# Nanobody replacements against a Colwelliaceae HNH endonuclease

The target is an HNH endonuclease from Colwelliaceae, possibly a single domain of it.

Target sequence: MTEHKNFVEIPFQYRYQCWFCAEPAADAFTFPDQHHIVLDCQHPKLTIPSCVECTDMAKQAAVDSIWQVQRQVKKALMKKYQKDLAIGLNWTEEALANAGFEGGNFAGFQKSAWFMYQVAKARLNFMGWPLVVDGIDVVTEEGRNDFQFDGVCYPSLEHAIDHFSRTFSLDSGLLKQILAKLGKENFAQAVRICRLYVGATPDEKLQALRTLSS

Starting nanobody, numbered sequentially along the chain: QVQLVETGGGLVQPGGSLRLSCTASGFTFSNYEMNWVRQAPGKGLEWLSGISGNGRDTSYADSVKGRFTISRDNAKNTLYLQMNSLQPDDTAVYFCAREQHDEINGGTYQVIYWGQGTQVTVSS

Modelled complex:
Amino acid sequence: MTEHKNFVEIPFQYRYQCWFCAEPAADAFTFPDQHHIVLDCQHPKLTIPSCVECTDMAKQAAVDSIWQVQRQVKKALMKKYQKDLAIGLNWTEEALANAGFEGGNFAGFQKSAWFMYQVAKARLNFMGWPLVVDGIDVVTEEGRNDFQFDGVCYPSLEHAIDHFSRTFSLDSGLLKQILAKLGKENFAQAVRICRLYVGATPDEKLQALRTLSS
Amino acid sequence: QVQLVETGGGLVQPGGSLRLSCTASGFTFSNYEMNWVRQAPGKGLEWLSGISGNGRDTSYADSVKGRFTISRDNAKNTLYLQMNSLQPDDTAVYFCAREQHDEINGGTYQVIYWGQGTQVTVSS
């Protein structure tokens, strides 16, 4: 039986949806629970609707607020669904459709892959709704350091670096150094430059860095 | 507000049939591609089928092709999934889904709207 004390208000538009990721909610998550030692929690105990998967991920977080739990869930979702997210880096919807053969099984596979990419992206991008418990607003913590790029909201720049590096087999250290010179607003350019040096020697990578803004 | 309500699930014997319905409101139904997705116990989501807004273009996952038929009635704002030759591994919660974009801090984000789901159980 689901515990209903301290349940947050649920806007009608989200009445069936997980607060973490917008997927159908079959569960609920309470924070802090009786197993948490939370010294600096600045919000009252609350319960949110959640999907089973996000609930399991949230229980693994050892943090001090529901928003820190949210960040850990987003990190876990990105790690788990990294292959689905890579579809959007390697393809556009049009390119994926055009790569298939006429009709049949290939069309279904490509629609499935693209749809599951969109599901994974939507789960990362959903930021929940403002929380209200017993008519009292729960103040949102300052200091989200998420990094938005190409329609995906990554939990941090570091997570985006890791994702692109794994997807394109990049040297993530080199990518970080290129970004230090170009700035994160030039992330696409930094990735393109880094891709030129896949398989390059350490000396070749050092030379690449010396040619940037030096 | 976007609302999707799935109905028609239940208990059925192997080889049996069911027809699922998804009633849509809060948006212009005929403008959107609609999808059926399922989640078996302990498994991730599995895309099953999609249908264009006008209903002319359909696609199916290999696991259901030839057994399931997607259709829509735009006058009734209703999406359907006819499921034939059901087997125990078709046991799952079935959802209809529509994609929508939301603005967040100067970016356009894709968000998918789901219904509550309807349980299909295939068992002797």

All structures and binding changes here are computed rather than measured, and reflect how a structure prediction model rates each mutant's interface.

## CDR3 along the target helix from F115 to N125

E99I, at the start of the nanobody's CDR3, leaves predicted binding unchanged. The glutamate only grazes target Q118, whereas isoleucine packs against both F115 and Q118. A hydrophobic side chain is a reasonable neighbour for an aromatic ring, but the extra contact brings no clear gain. The starting design remains the template, the best design so far, on which each mutant is built.

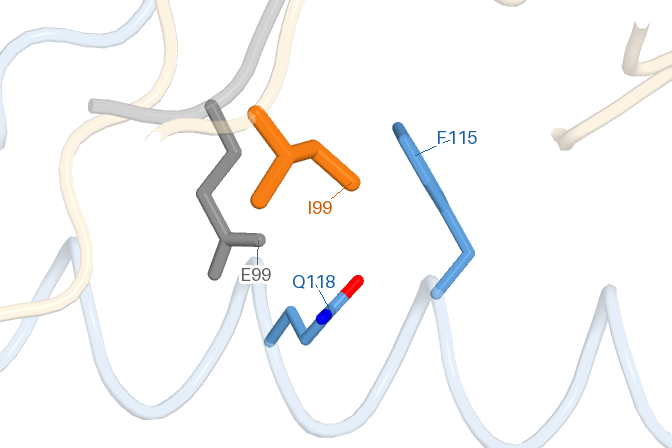
E99I beside target F115 and Q118, with the old side chain gray, the new one orange and target residues blue. These views use one predicted model apiece and draw its polar contacts as dashes; the description keeps to bonds found in a majority of the models.

V111I, further along CDR3, also ranks level with the template. Valine has no consistent partner, and the added methyl group lets isoleucine reach target F126, just past the helix. That contact apparently adds little.

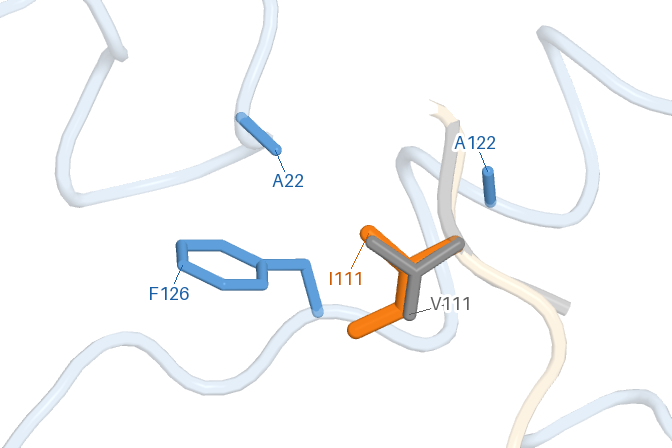
V111I with target A22, A122 and F126.

With T108S+I112M, predicted binding is again unchanged. Serine loses the threonine's faint touch on target G151. I112 lies against target Q118, V119 and A122, while the more flexible methionine settles on F115 instead, and binder Q110 comes off target K121. One patch of packing may be compensating for another.

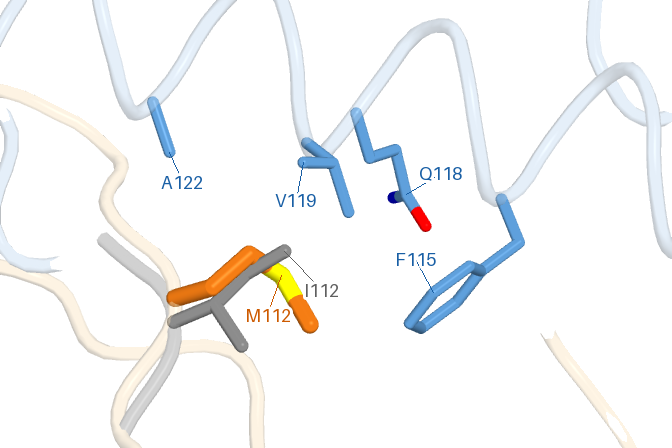
I112M with target F115, Q118, V119 and A122.

I112N makes no appreciable difference to the ranking. The polar asparagine gives up the isoleucine's packing and only brushes target Q17 and F115. The nanobody shifts, separating its Q110 from target K121 and its W114 from target V119. The contacts do not explain why these losses are tolerated.

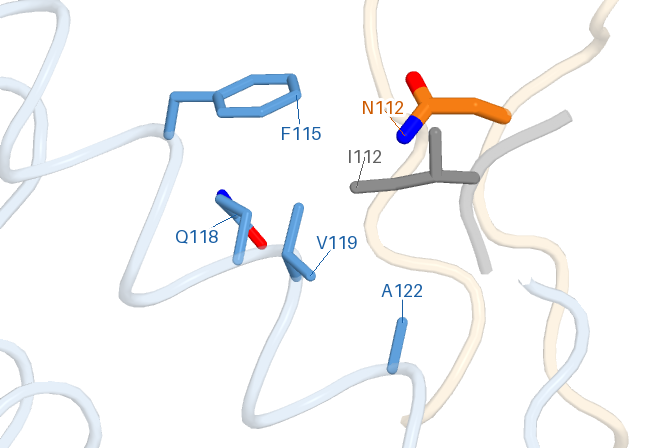
I112N with target F115, Q118, V119 and A122.

Y109F+I112P is expected to be a weaker binder. In the template, Y109 rests on target N125 and hydrogen bonds to Q148, while I112 sits on the helix. The mutant cannot be placed reliably, so its contacts are unknown. Proline restricts the backbone and removes an amide hydrogen, which could distort the base of CDR3, although the tyrosine hydroxyl disappears at the same time.

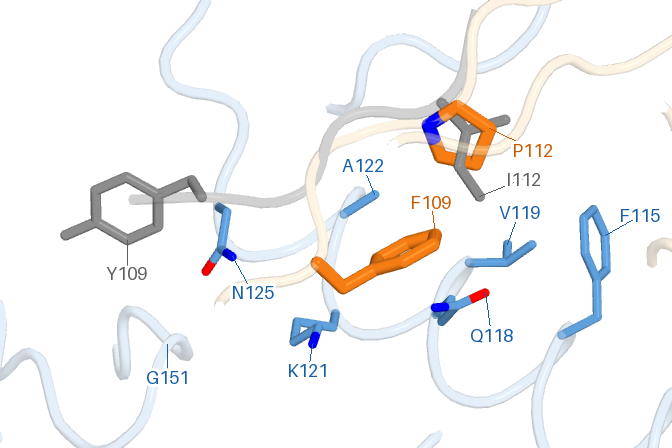
Y109F+I112P laid onto the template's pose, with target residues including V119, A122, N125 and G151.

E99V+H101E improves predicted binding. Valine turns the glutamate's marginal contact into packing on target F115 and Q118. Neither histidine nor glutamate at binder position 101 holds a steady contact here, and binder W114 leaves target V119. Isoleucine at 99 reaches the same partners as valine without a gain, so the packing alone is an incomplete explanation, and neither replacement can take sole credit. Both enter the template.

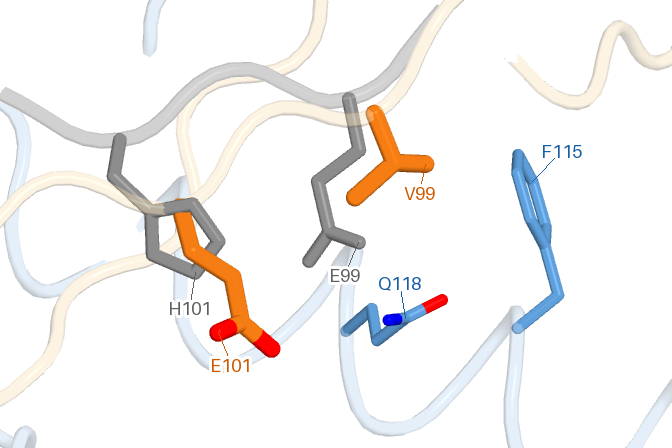
E99V+H101E with target F115 and Q118.

T108S+I112L ranks worse than this new template. Locally little changes: leucine covers target V119 and A122 as isoleucine does, and serine still skims G151, though no longer K121. Further away, binder E33 in CDR1 loses its salt bridge to target K111, and framework W47 loses target G108. A change of side-chain shape in CDR3 may therefore affect how the rest of the nanobody sits.

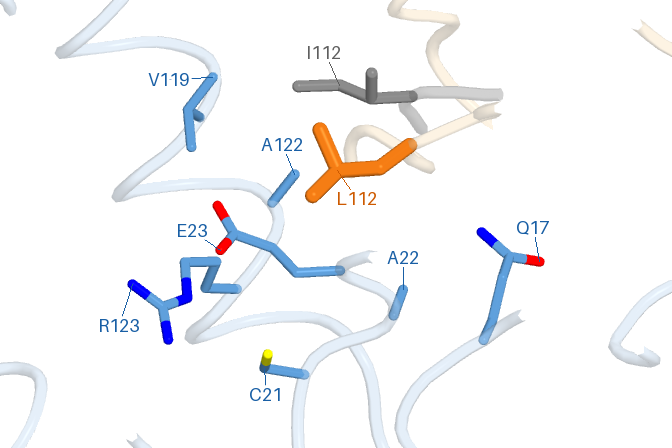
I112L amid target residues including A22, V119, A122 and R123.

## Around target K121, K111 and N125

T108I+Q110V is predicted to boost binding. Q110 packs on target Q118 and K121 and hydrogen bonds to the lysine. Valine gives up that bond but extends the packing to A122. Meanwhile, binder position 108 goes from glancing contacts to a backbone hydrogen bond with target K121. Two β-branched hydrophobic residues may help this stretch lie along the helix, though their contributions cannot be separated. The pair is carried forward.

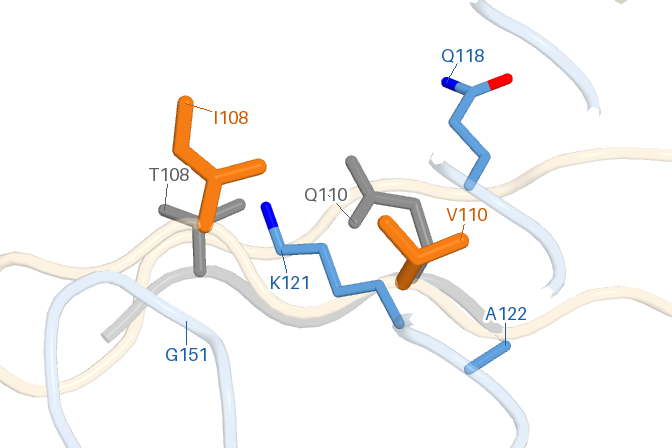
T108I+Q110V with target Q118, K121, A122 and G151.

Predicted binding holds steady with E33D+I108M. Aspartate, one methylene shorter than glutamate, no longer makes the salt bridge to target K111. Methionine loses the backbone bond to target K121 and only grazes G151. Neither polar link seems indispensable, and the template stays as it is.

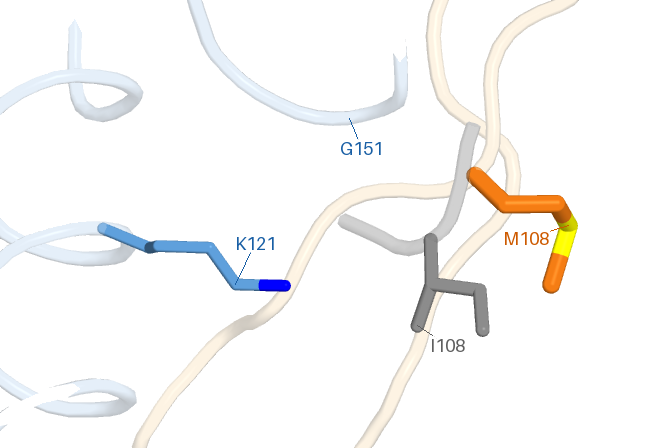
I108M with target K121 and G151.

E33D+I112H sharply reduces predicted binding. The salt bridge goes again, and histidine keeps target V119 but loses A122. The pose moves, breaking hydrogen bonds from binder E101, I108 and Q116 to target Q118, K121 and Y16, respectively. Since E33D is tolerated in the previous mutant, suspicion falls on fitting a bulky polar ring against this small hydrophobic patch. Histidine is not tested alone, however, and the combination may be what matters.

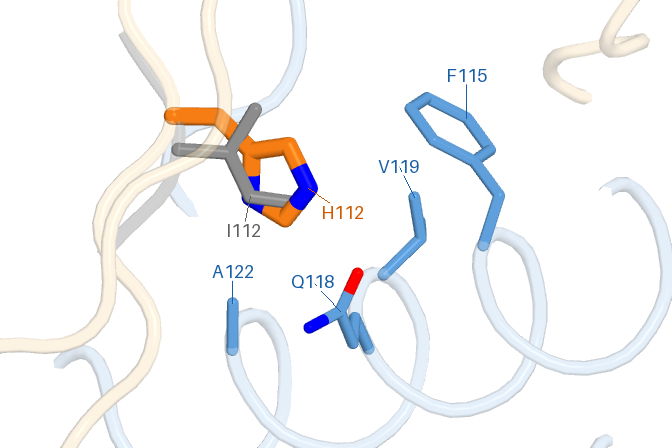
I112H with target F115, Q118, V119 and A122.

E103D+Y109F ranks about the same as the template. Neither acid at CDR3 position 103 engages the target steadily. Phenylalanine preserves the ring's packing on target N125 and G151 while dropping the hydrogen bond to Q148, and binder E33 ends up near the like-charged target E93. The hydroxyl appears dispensable here, which makes proline the likelier problem in Y109F+I112P.

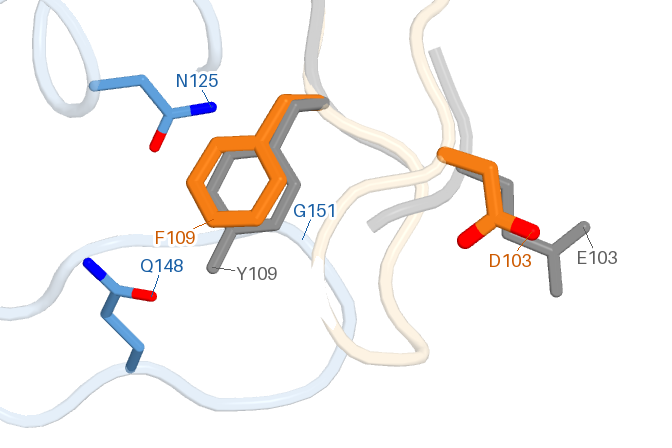
E103D+Y109F with target N125, Q148 and G151.

V111T is expected to give a stronger binder, and it joins the template. Threonine itself only brushes target A122, where valine has no stable contact. The gains are next door: binder I108 adds a backbone hydrogen bond to target D150, and V110 adds one to target N125, even as binder E33 sits close to acidic target E93. Threonine keeps valine's branched shape but swaps a methyl for a hydroxyl, which plausibly favors a loop conformation that presents the backbone better.

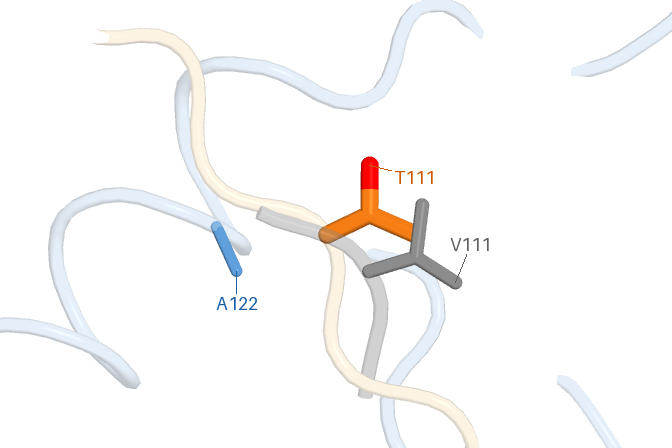
V111T beside target A122.

## The target loop at D150 and G151

R56G+I108T has no clear effect on predicted binding. Position 56 in CDR2 lacks a steady partner as either arginine or glycine. Threonine at 108 keeps both backbone hydrogen bonds, to target K121 and D150, so these do not require a hydrophobic side chain. This hints that Q110V matters more in the earlier pair, although the background has since changed.

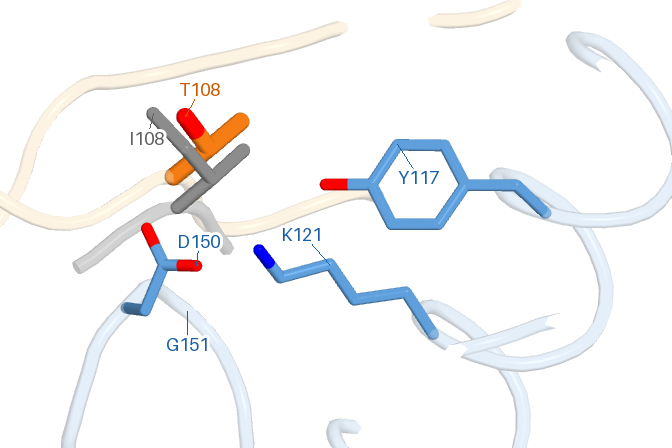
I108T with target Y117, K121, D150 and G151.

G107N+I108L likewise ranks alongside the template. Asparagine loses the glycine's light contacts with target F149 and D150. The pose shifts, and leucine merely skims target Y117, K121 and N125, without either backbone bond. Those bonds appear only with β-branched residues at 108, but the contacts do not show why losing them costs so little.

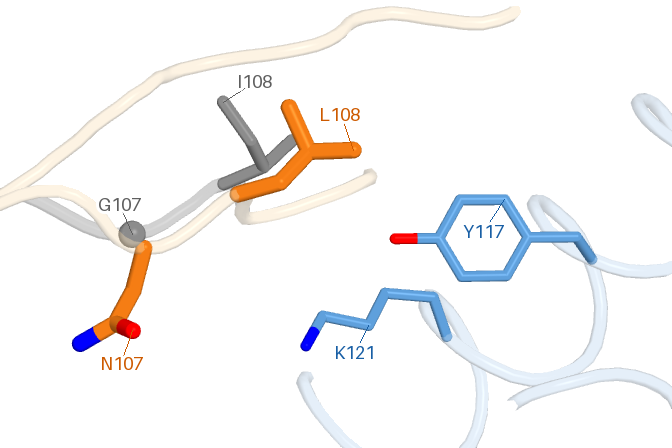
G107N+I108L near target Y117 and K121, with the old binder laid onto the new pose.

## The patch at target F115 and Q118

S59A+E101Y is predicted to diminish binding. In CDR2, alanine packs on target K111, which serine hardly reaches, and framework K65 gains target G104. Tyrosine, however, trades the glutamate's hydrogen bond to target Q118 for simple packing. CDR3 also loses contacts from V99, I108 and V110 to target Q118, D150 and A122, respectively. The large ring may be crowding the loop, though S59A could contribute.

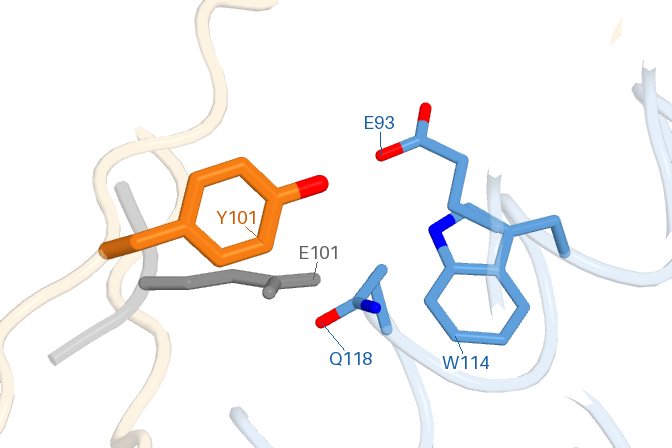
E101Y with target E93, W114 and Q118.

Predicted binding also falls with V99Y. Valine touches both target F115 and Q118, while tyrosine retains only Q118, and new packing of binder Y109 on target Q148 does not compensate. The site probably suits a compact aliphatic group better than a long, rigid aromatic one.

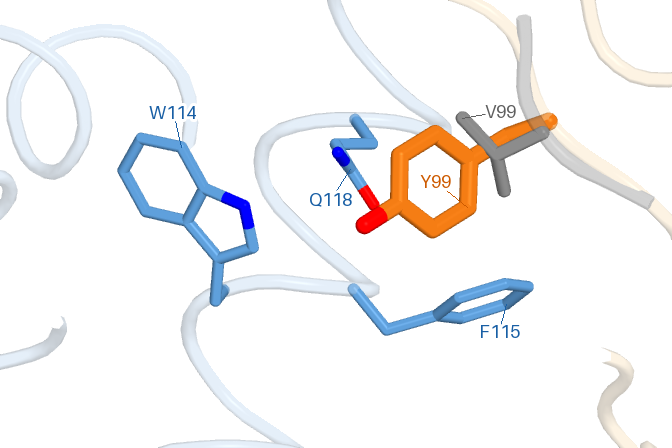
V99Y with target W114, F115 and Q118.

## The CDR3 tip and the target helix at A188

N105M+Y109L leaves predicted binding where it is. Binder N105 lightly touches target Q148, F149, E185 and A188, whereas the longer methionine packs against R192. Leucine keeps the packing on target N125 but loses G151 and the tyrosine's hydrogen bond to the N125 backbone. Binder I108 also lets go of target D150. The new contact may offset these losses, or each may simply be minor.

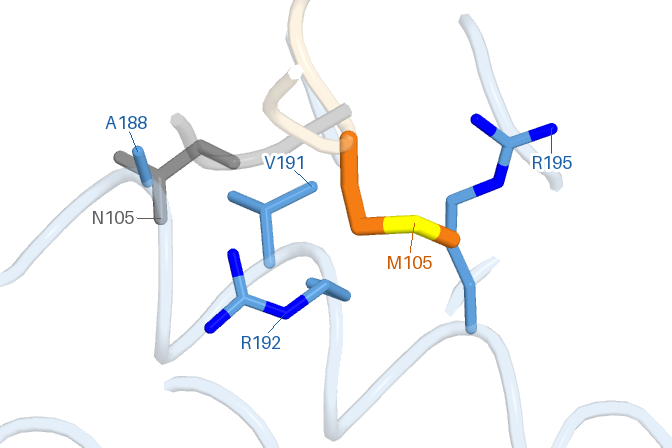
N105M with target A188, V191, R192 and R195, the old binder laid onto the new pose.

## The whole interface

The best design carries E99V+H101E+T108I+Q110V+V111T. It ranks far better than the start, and its interface is predicted with confidence.

Final sequence: QVQLVETGGGLVQPGGSLRLSCTASGFTFSNYEMNWVRQAPGKGLEWLSGISGNGRDTSYADSVKGRFTISRDNAKNTLYLQMNSLQPDDTAVYFCARVQEDEINGGIYVTIYWGQGTQVTVSS

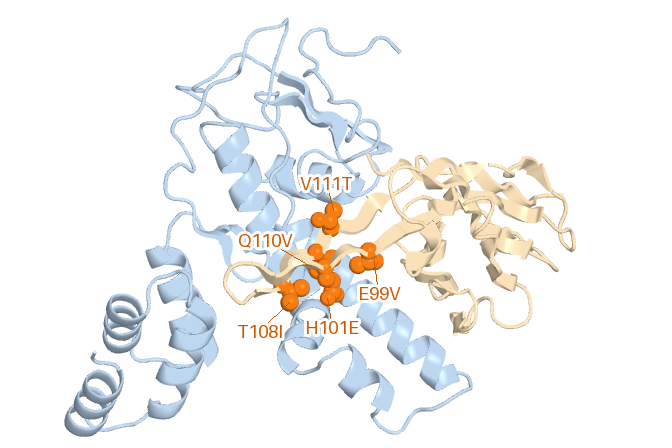
The final complex, with the target pale blue, the binder pale orange and side chains that differ from the start as orange spheres.

The predictions favor a binder that covers the target helix from G108 to N125 with both framework and CDR3. Binder N35, V37 and W47 gather around target F115, while L45, F95 and W114 cover target E23 and P24. These mostly hydrophobic positions are never varied, so their importance is inferred from contacts alone. Binder E33 pairs with target K111, although that salt bridge can be lost without penalty.

In CDR3, the favored combination has compact hydrophobic residues at 99 and 110, a hydrogen bond acceptor at 101 for target Q118, and threonine at 111. Position 108 binds through its backbone and accepts several side chains. Position 109 packs on target N125 as tyrosine, phenylalanine or leucine, and nothing tried at 112 betters isoleucine against target V119 and A122.

The predictions argue against tyrosine at 99 and, with the caution due to paired replacements, against tyrosine at 101 and proline, histidine or leucine at 112. Overall, they favor modestly sized, branched side chains that let the CDR3 backbone lie close enough to hydrogen bond with target K121, N125 and D150.